The target is a Mycobacteriaceae ANTAR domain-containing protein, or possibly one domain of it: MTLTLAGADQASRKTPATSTTDTERLQREVAQLRDKLAGQPVIEQAKGMLMQTFGLSSEQAFDVLRVLSQDSNVRLRRVACCVVDYWTRCGPRPDFDAAAEFLQTLRTGLRATVGDH

The starting binder is an antibody Fv: VH: QVQLVQSGAEVKKPGSSVKVSCKASGGTFGNYAISWVRQAPGQGLEWMGGIIIVLGLTNYAQKFQGRVTITADESTSTAYMELSSLRSEDTAVYYCARELYYRSSSSGRYVYVMSIWGQGTTVTVSS VL: QSALTQPASVSASPGQSITISCTGTSSDVGNLKYVSWYQQHPGKAPKLLIFDVSKRPSGVSHRFSGSKSGNTASLTISGLQAEDEADYYCSSEDSSNRKVFGTGTKVTVL

Predicted structure:
Amino acid sequence: MTLTLAGADQASRKTPATSTTDTERLQREVAQLRDKLAGQPVIEQAKGMLMQTFGLSSEQAFDVLRVLSQDSNVRLRRVACCVVDYWTRCGPRPDFDAAAEFLQTLRTGLRATVGDH
Amino acid sequence: QVQLVQSGAEVKKPGSSVKVSCKASGGTFGNYAISWVRQAPGQGLEWMGGIIIVLGLTNYAQKFQGRVTITADESTSTAYMELSSLRSEDTAVYYCARELYYRSSSSGRYVYVMSIWGQGTTVTVSS
Amino acid sequence: QSALTQPASVSASPGQSITISCTGTSSDVGNLKYVSWYQQHPGKAPKLLIFDVSKRPSGVSHRFSGSKSGNTASLTISGLQAEDEADYYCSSEDSSNRKVFGTGTKVTVL
Repeated sequence: MTLTLAGADQASRKTPATSTTDTERLQREVAQLRDKLAGQPVIEQAKGMLMQTFGLSSEQAFDVLRVLSQDSNVRLRRVACCVVDYWTRCGPRPDFDAAAEFLQTLRTGLRATVGDH
Repeated sequence: QVQLVQSGAEVKKPGSSVKVSCKASGGTFGNYAISWVRQAPGQGLEWMGGIIIVLGLTNYAQKFQGRVTITADESTSTAYMELSSLRSEDTAVYYCARELYYRSSSSGRYVYVMSIWGQGTTVTVSS
Repeated sequence: QSALTQPASVSASPGQSITISCTGTSSDVGNLKYVSWYQQHPGKAPKLLIFDVSKRPSGVSHRFSGSKSGNTASLTISGLQAEDEADYYCSSEDSSNRKVFGTGTKVTVL
């Protein structure tokens, strides 16, 4: 068994001694924990990019993601994905003009996905 | 809607500093970009600088570089402008304004506008 | 740092139309890509009238229109009213995305 966390879980394994109701509860709980863990790597990637690009602390980088998430009403994990995707395509740039364009491009794109009216 | 309320009038001596506050209500403060603009008596508008709040990133007019400091405190939803080494010619009304960005349909780029303005803060520098 | 030049004053009678020019005086601001206009009544903060050369924010009268040709932008006020008596400023950006204001125009309604 490889211990690499490379995405989707191998969650098909079952516990034969557990009742059906307990099995369903545990399966649901495992799925929720796995979903939460799957979102953490992209959040840390986005924070790292923000920290390097703008000289931010880890807390400040997280605050950027939180502000974007609150403004757009989009989940933090989804915002982080958009940051990573944007800078993977465009390359990060630390100057004031590029920062303004980055933030506004993300805000507009995120708002459009949820109908910001 | 969004409102910007500035601190009260100040009388200062030459050589001192002044720090003007601009408290925002409405919207998410970290999402703001704030500009500072001044107007000497009988004179036109003069842009001093601005801040992208969530990044703490500033841009200053060359004339004020080294004398102006623009900051923000997200916990109190307040932006600040501090002008040091005051002179009599710094006597003016100081405004804060929220920058909004729109995508220009002709160029495809975002356009900066100072859409919402504070009421202004009078700073008088006299001996 | 770069100046945008406006006439110092313009006057007309109620009901007439006026045009205020705004000319870039240096190569740094001469392209006037992102022109905005502000109205300021005495003792009041400026109010945004026009952005992106010709666009009106919600709540601004259609009597205000903007245009640009070359290095000159224009604000036109049609059907002039007493309440239009105010100072008017154009604004653009230099090559470093710093704001630049025009010299200002005092409009007098006769």

Numbering is sequential along each chain. The site is mostly helical. At the start, heavy-chain CDR-H2 covers a nonpolar patch including target Phe54, Val64, Val67, Phe96 and Leu103. CDR-H1 reaches target Asp71 and Arg107, CDR-H3 lies around target Ala100 and Gln104, and light-chain CDR-L3 meets target Asp97. All structures and binding effects here are computed predictions, not measurements.

Q: If we put leucine in place of heavy-chain Tyr101 and glycine in place of light-chain Asp94, do we lose predicted affinity?

A: No, predicted affinity rises, and this candidate becomes the baseline for further mutations. Leucine rests against target Gln104 as tyrosine did, so that contact seems not to need a ring. Light-chain position 94 has no lasting target contact before or after. Elsewhere some packing is gained and some lost, leaving the improvement unexplained.

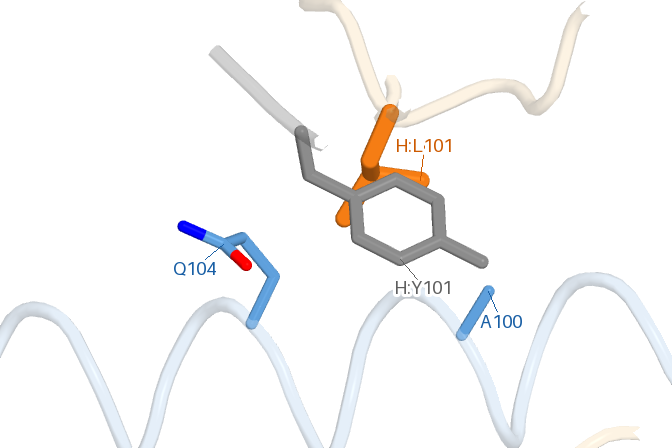
Leucine (orange) in place of heavy-chain Tyr101 (gray), with target Ala100 and Gln104 (blue). Dashes in these pictures mark polar contacts in a single prediction; a bond that most other predictions lack is treated as absent in the text.

Q: If I want tighter predicted binding, is it worth synthesizing a candidate with arginine in place of heavy-chain Gly50, glycine in place of Leu55 and histidine in place of Tyr112?

A: No, it is predicted to bind far worse and cannot be placed reliably on the target. In the baseline, heavy-chain Leu55 nestles among target Phe54, Val64 and Leu103, while heavy-chain Tyr112 covers target Phe96 and Ala100. Glycine would remove the leucine's packing, and arginine might crowd target Phe96, but the effects cannot be separated.

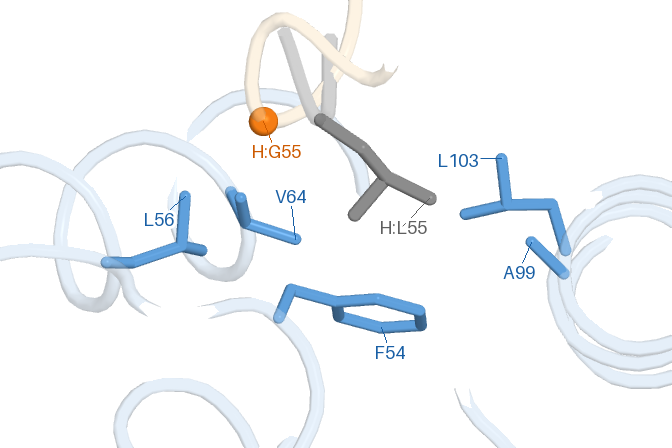
Glycine in place of heavy-chain Leu55, overlaid on the baseline pose, with target Phe54, Val64 and Leu103.

Q: In which direction do arginine in place of heavy-chain Gly30 and isoleucine in place of Val54 push modelled binding?

A: Upward, by prediction, and both mutations join the baseline. Where glycine only grazed target Arg107, arginine lies against target Val67 and forms a salt bridge with Asp71, although heavy-chain Asn31 loses its hydrogen bond to that aspartate. Isoleucine keeps target Val67 and Leu103 and trades Val64 for Leu68. Either mutation may help by covering more nonpolar surface.

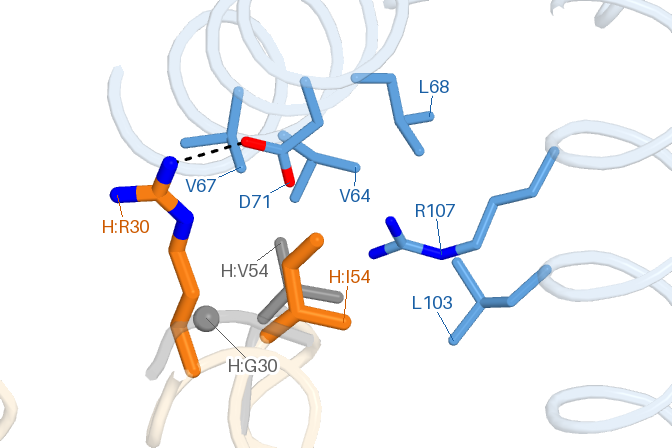
Isoleucine in place of heavy-chain Val54 and arginine in place of Gly30, with target Val67, Leu68, Asp71 and Leu103.

Q: True or false: isoleucine in place of both heavy-chain Arg30 and Leu57 would outperform the baseline.

A: False, it is predicted to underperform. Position 30 still touches target Val67 but loses the salt bridge to Asp71, while position 57 keeps target Phe54 and Phe96. The lost charge pair may be the cost, or isoleucine's branching may fit less well.

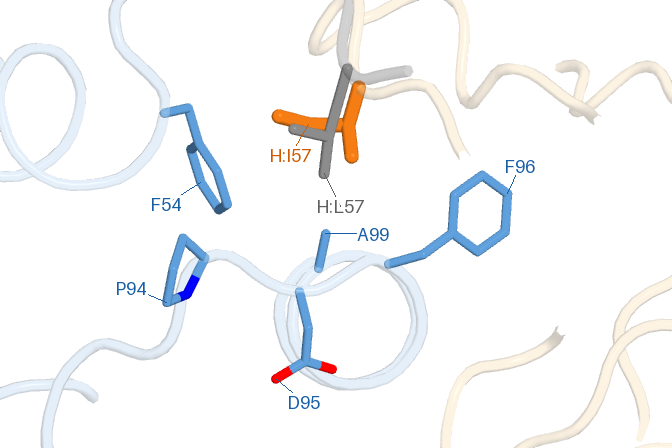
Isoleucine in place of heavy-chain Leu57, with target Phe54 and Phe96.

Q: Would you expect glutamate in place of heavy-chain Asn31, glutamine in place of Ile54 and tryptophan in place of Leu57 to destabilise the complex?

A: Yes, the modelled complex is much less stable. Glutamate forms a salt bridge with target Arg111, and tryptophan spreads onto target Pro94, Asp95 and Ala99. Glutamine hydrogen-bonds to target Arg107, as heavy-chain Asn31 formerly did, but abandons target Val67 and Leu68. Losing that nonpolar fit may outweigh the new contacts.

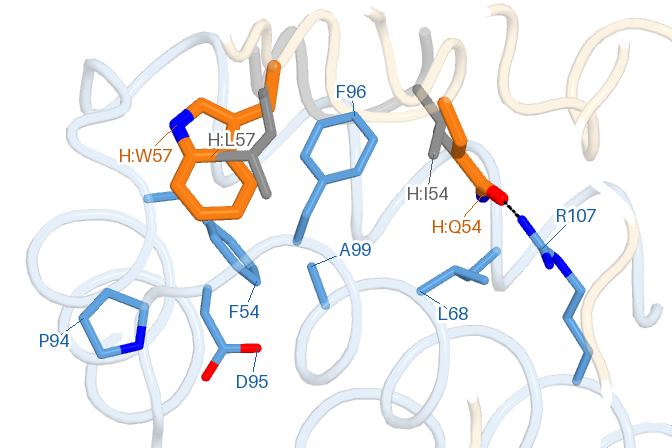
Tryptophan in place of heavy-chain Leu57 and glutamine in place of Ile54, with target Phe54, Leu68, Phe96 and Arg107.

Q: With serine in place of heavy-chain Gly50 and glutamate in place of Leu55, do we lose computed affinity?

A: Yes, predicted affinity falls sharply, and no dependable binding arrangement emerges. Burying a carboxylate among target Phe54, Val64 and Leu103, where leucine sat, would probably be costly. Serine, near target Phe96, may contribute too.

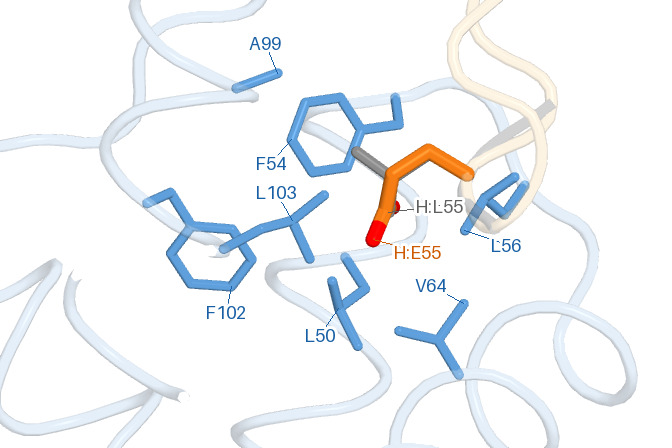
Glutamate in place of heavy-chain Leu55, overlaid on the baseline pose, with target Phe54, Val64 and Leu103.

Q: Judging by predicted binding, is a candidate with glutamine in place of heavy-chain Arg30 and threonine in place of Ile52 worth making?

A: No, expected binding is far worse, and its placement is uncertain. Glutamine cannot reproduce the salt bridge to target Asp71, and threonine offers target Phe96 a smaller, more polar partner than isoleucine. Either loss could matter.

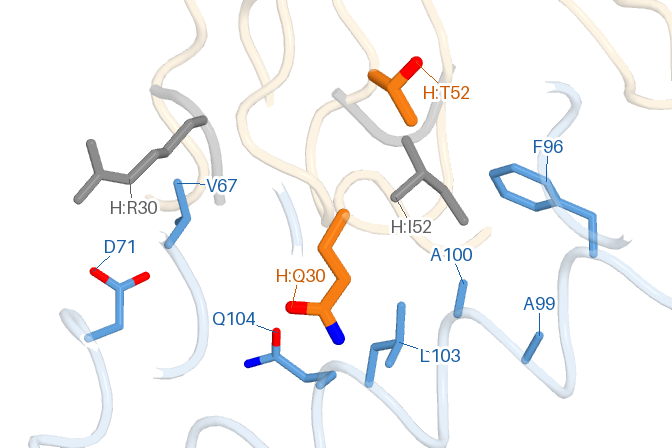
Threonine in place of heavy-chain Ile52 and glutamine in place of Arg30, with target Val67, Asp71 and Phe96.

Q: Which way does computed binding move with valine in place of heavy-chain Ile54, tyrosine in place of Leu55 and methionine in place of Leu57?

A: Steeply downward, by prediction, with no trustworthy geometry to inspect. Valine served in earlier baselines, so suspicion falls on replacing the leucines, which both touched target Phe54. Tyrosine may be too bulky there, and flexible methionine may pack less firmly.

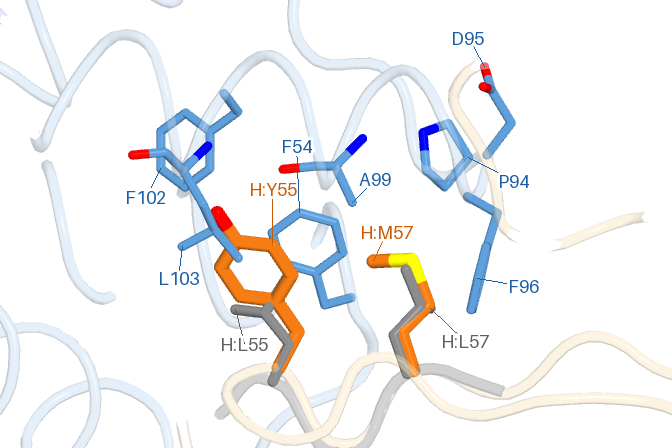
Tyrosine in place of heavy-chain Leu55 and methionine in place of Leu57, overlaid on the baseline pose, with target Phe54, Phe96 and Leu103.

Q: True or false: tyrosine in place of heavy-chain Thr58 and isoleucine in place of light-chain Asn97 would beat the baseline.

A: False, computed binding is far weaker. Asparagine touched target Asp95 and Asp97 and hydrogen-bonded to the latter's backbone, while threonine merely brushed target Phe96. Neither replacement holds a lasting contact. Light-chain Arg98 gains a salt bridge to target Asp97, apparently too little to compensate.

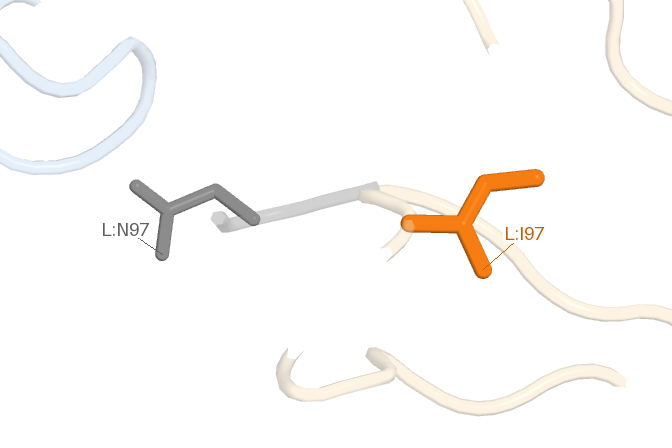
Isoleucine in place of light-chain Asn97, with the old binder overlaid on the new pose and no target residue close enough to draw.

Q: Would you expect arginine in place of heavy-chain Tyr110 and phenylalanine in place of Tyr112 to destabilise the complex?

A: No, predicted stability is about the same, and the baseline stands. Arginine retains tyrosine's contacts with target Glu101 and Gln104, adding a salt bridge to that glutamate and a hydrogen bond to target Thr105. Phenylalanine still covers target Phe96 and Ala100. The new polar bonds may only repay the cost of displacing water.

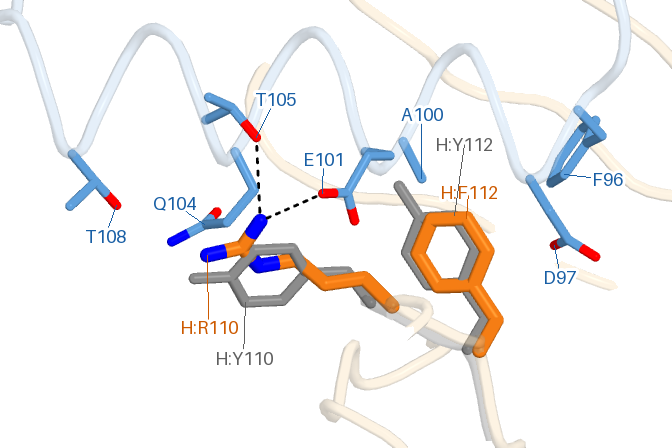
Arginine in place of heavy-chain Tyr110 and phenylalanine in place of Tyr112, with target Phe96, Ala100, Glu101 and Thr105.

Q: If we put aspartate in place of heavy-chain Ile54, arginine in place of light-chain Glu93 and lysine in place of light-chain Asn97, do we lose predicted affinity?

A: Yes, modelled affinity drops a long way. Aspartate pairs with target Arg107, and arginine turns a repulsion from target Asp97 into a salt bridge. However, isoleucine's packing against target Val67, Leu68 and Leu103 disappears, as does asparagine's hydrogen bond. Charge pairs seem a poor substitute for these.

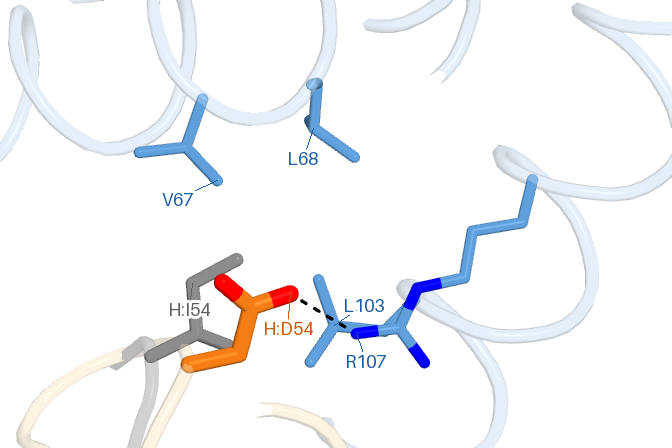
Aspartate in place of heavy-chain Ile54, with target Val67, Leu68, Leu103 and Arg107.

Q: If higher predicted affinity is the goal, should I synthesize a candidate with leucine in place of both heavy-chain Ala33 and Glu99, and threonine in place of Val113?

A: Yes, predicted binding improves, and this becomes the baseline. None of the old residues touched the target steadily, and of the new ones only Leu33 skims it, at target Phe96 and Ala100. Meanwhile heavy-chain Asn31 regains its hydrogen bond to target Asp71, and heavy-chain Ile52 and Ile54 reach target Ala100 and Val64 respectively. The mutations may act indirectly by settling the loops.

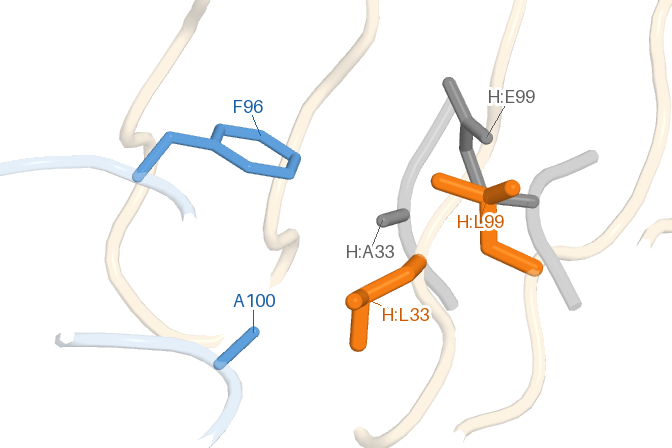
Leucine in place of heavy-chain Ala33 and Glu99, with target Phe96 and Ala100.

Q: In which direction do proline in place of heavy-chain Leu57 and leucine in place of Tyr112 push modelled binding?

A: Far downward, by prediction. Proline still touches target Phe54, but its rigid backbone may strain CDR-H2. Leucine meets target Phe96 and Ala100 but lacks the hydrogen bond that tyrosine makes to target Asp97 in this baseline. Either mutation could be responsible.

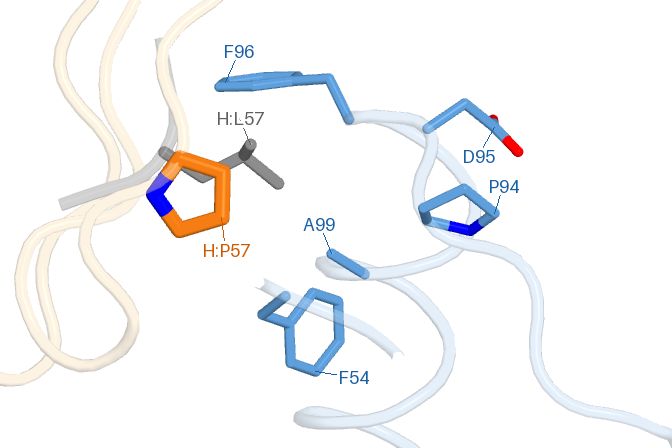
Proline in place of heavy-chain Leu57, with target Phe54 and Phe96.

Q: True or false: glutamate in place of heavy-chain Arg30, phenylalanine in place of Leu101 and glutamine in place of Tyr110 would outperform the baseline.

A: False, the two roughly tie in predicted binding, so the baseline stays. Phenylalanine preserves contact with target Ala100 and Gln104, and glutamine with target Glu101 and Gln104. Glutamate scarcely reaches target Val67, which arginine leaned on. Arginine's salt bridge is already absent in this baseline, which may explain why reversing the charge is tolerated.

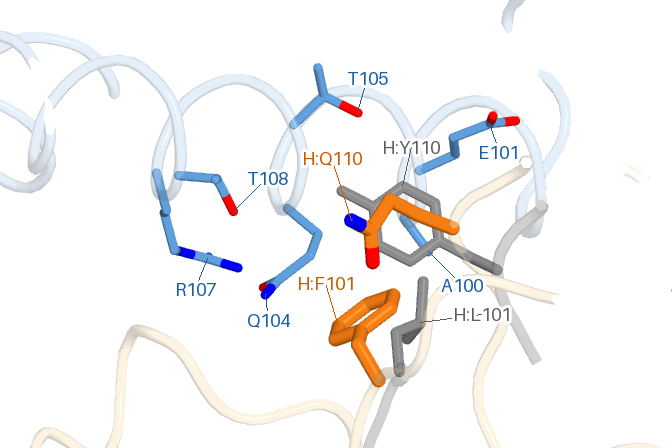
Glutamine in place of heavy-chain Tyr110 and phenylalanine in place of Leu101, with target Ala100, Glu101 and Gln104.

The best design overall is this last baseline: VH: QVQLVQSGAEVKKPGSSVKVSCKASGGTFRNYLISWVRQAPGQGLEWMGGIIIILGLTNYAQKFQGRVTITADESTSTAYMELSSLRSEDTAVYYCARLLLYRSSSSGRYVYTMSIWGQGTTVTVSS VL: QSALTQPASVSASPGQSITISCTGTSSDVGNLKYVSWYQQHPGKAPKLLIFDVSKRPSGVSHRFSGSKSGNTASLTISGLQAEDEADYYCSSEGSSNRKVFGTGTKVTVL

It carries heavy-chain Arg30, Leu33, Ile54, Leu99, Leu101 and Thr113, plus light-chain Gly94. It is predicted to bind far better than the start, through a confidently modelled interface.

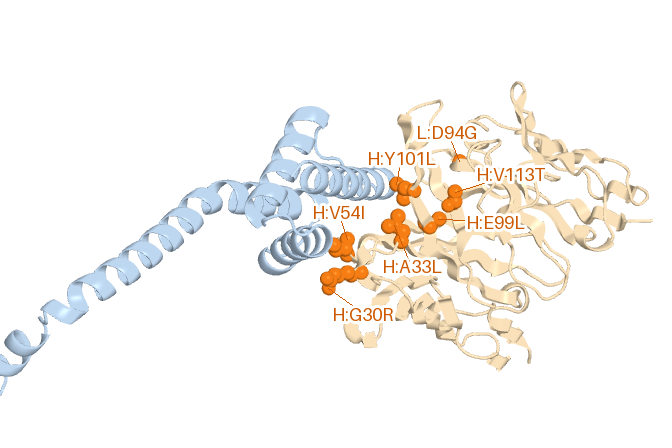
The final complex, with the target pale blue, the binder pale orange and side chains that differ from the start as orange spheres.

Q: What does this target want from a binder?

A: The predictions favor aliphatic side chains at heavy-chain 52, 54, 55 and 57, here two isoleucines and two leucines, against target Phe54, Val64, Val67, Phe96 and Leu103. Around that core they favor hydrogen-bonding partners: heavy-chain Asn31 for target Asp71 and Arg107, and heavy-chain Tyr112 and light-chain Asn97 for target Asp97. Heavy-chain 101 and 110 accept more variety, position 30 seems to depend on context, and mutations just outside the interface can help.

Candidates that bring polar or charged residues, large rings, glycine or proline into the core all fare far worse in the models, even with added salt bridges. Because every candidate combines mutations, these preferences for individual positions remain inferences.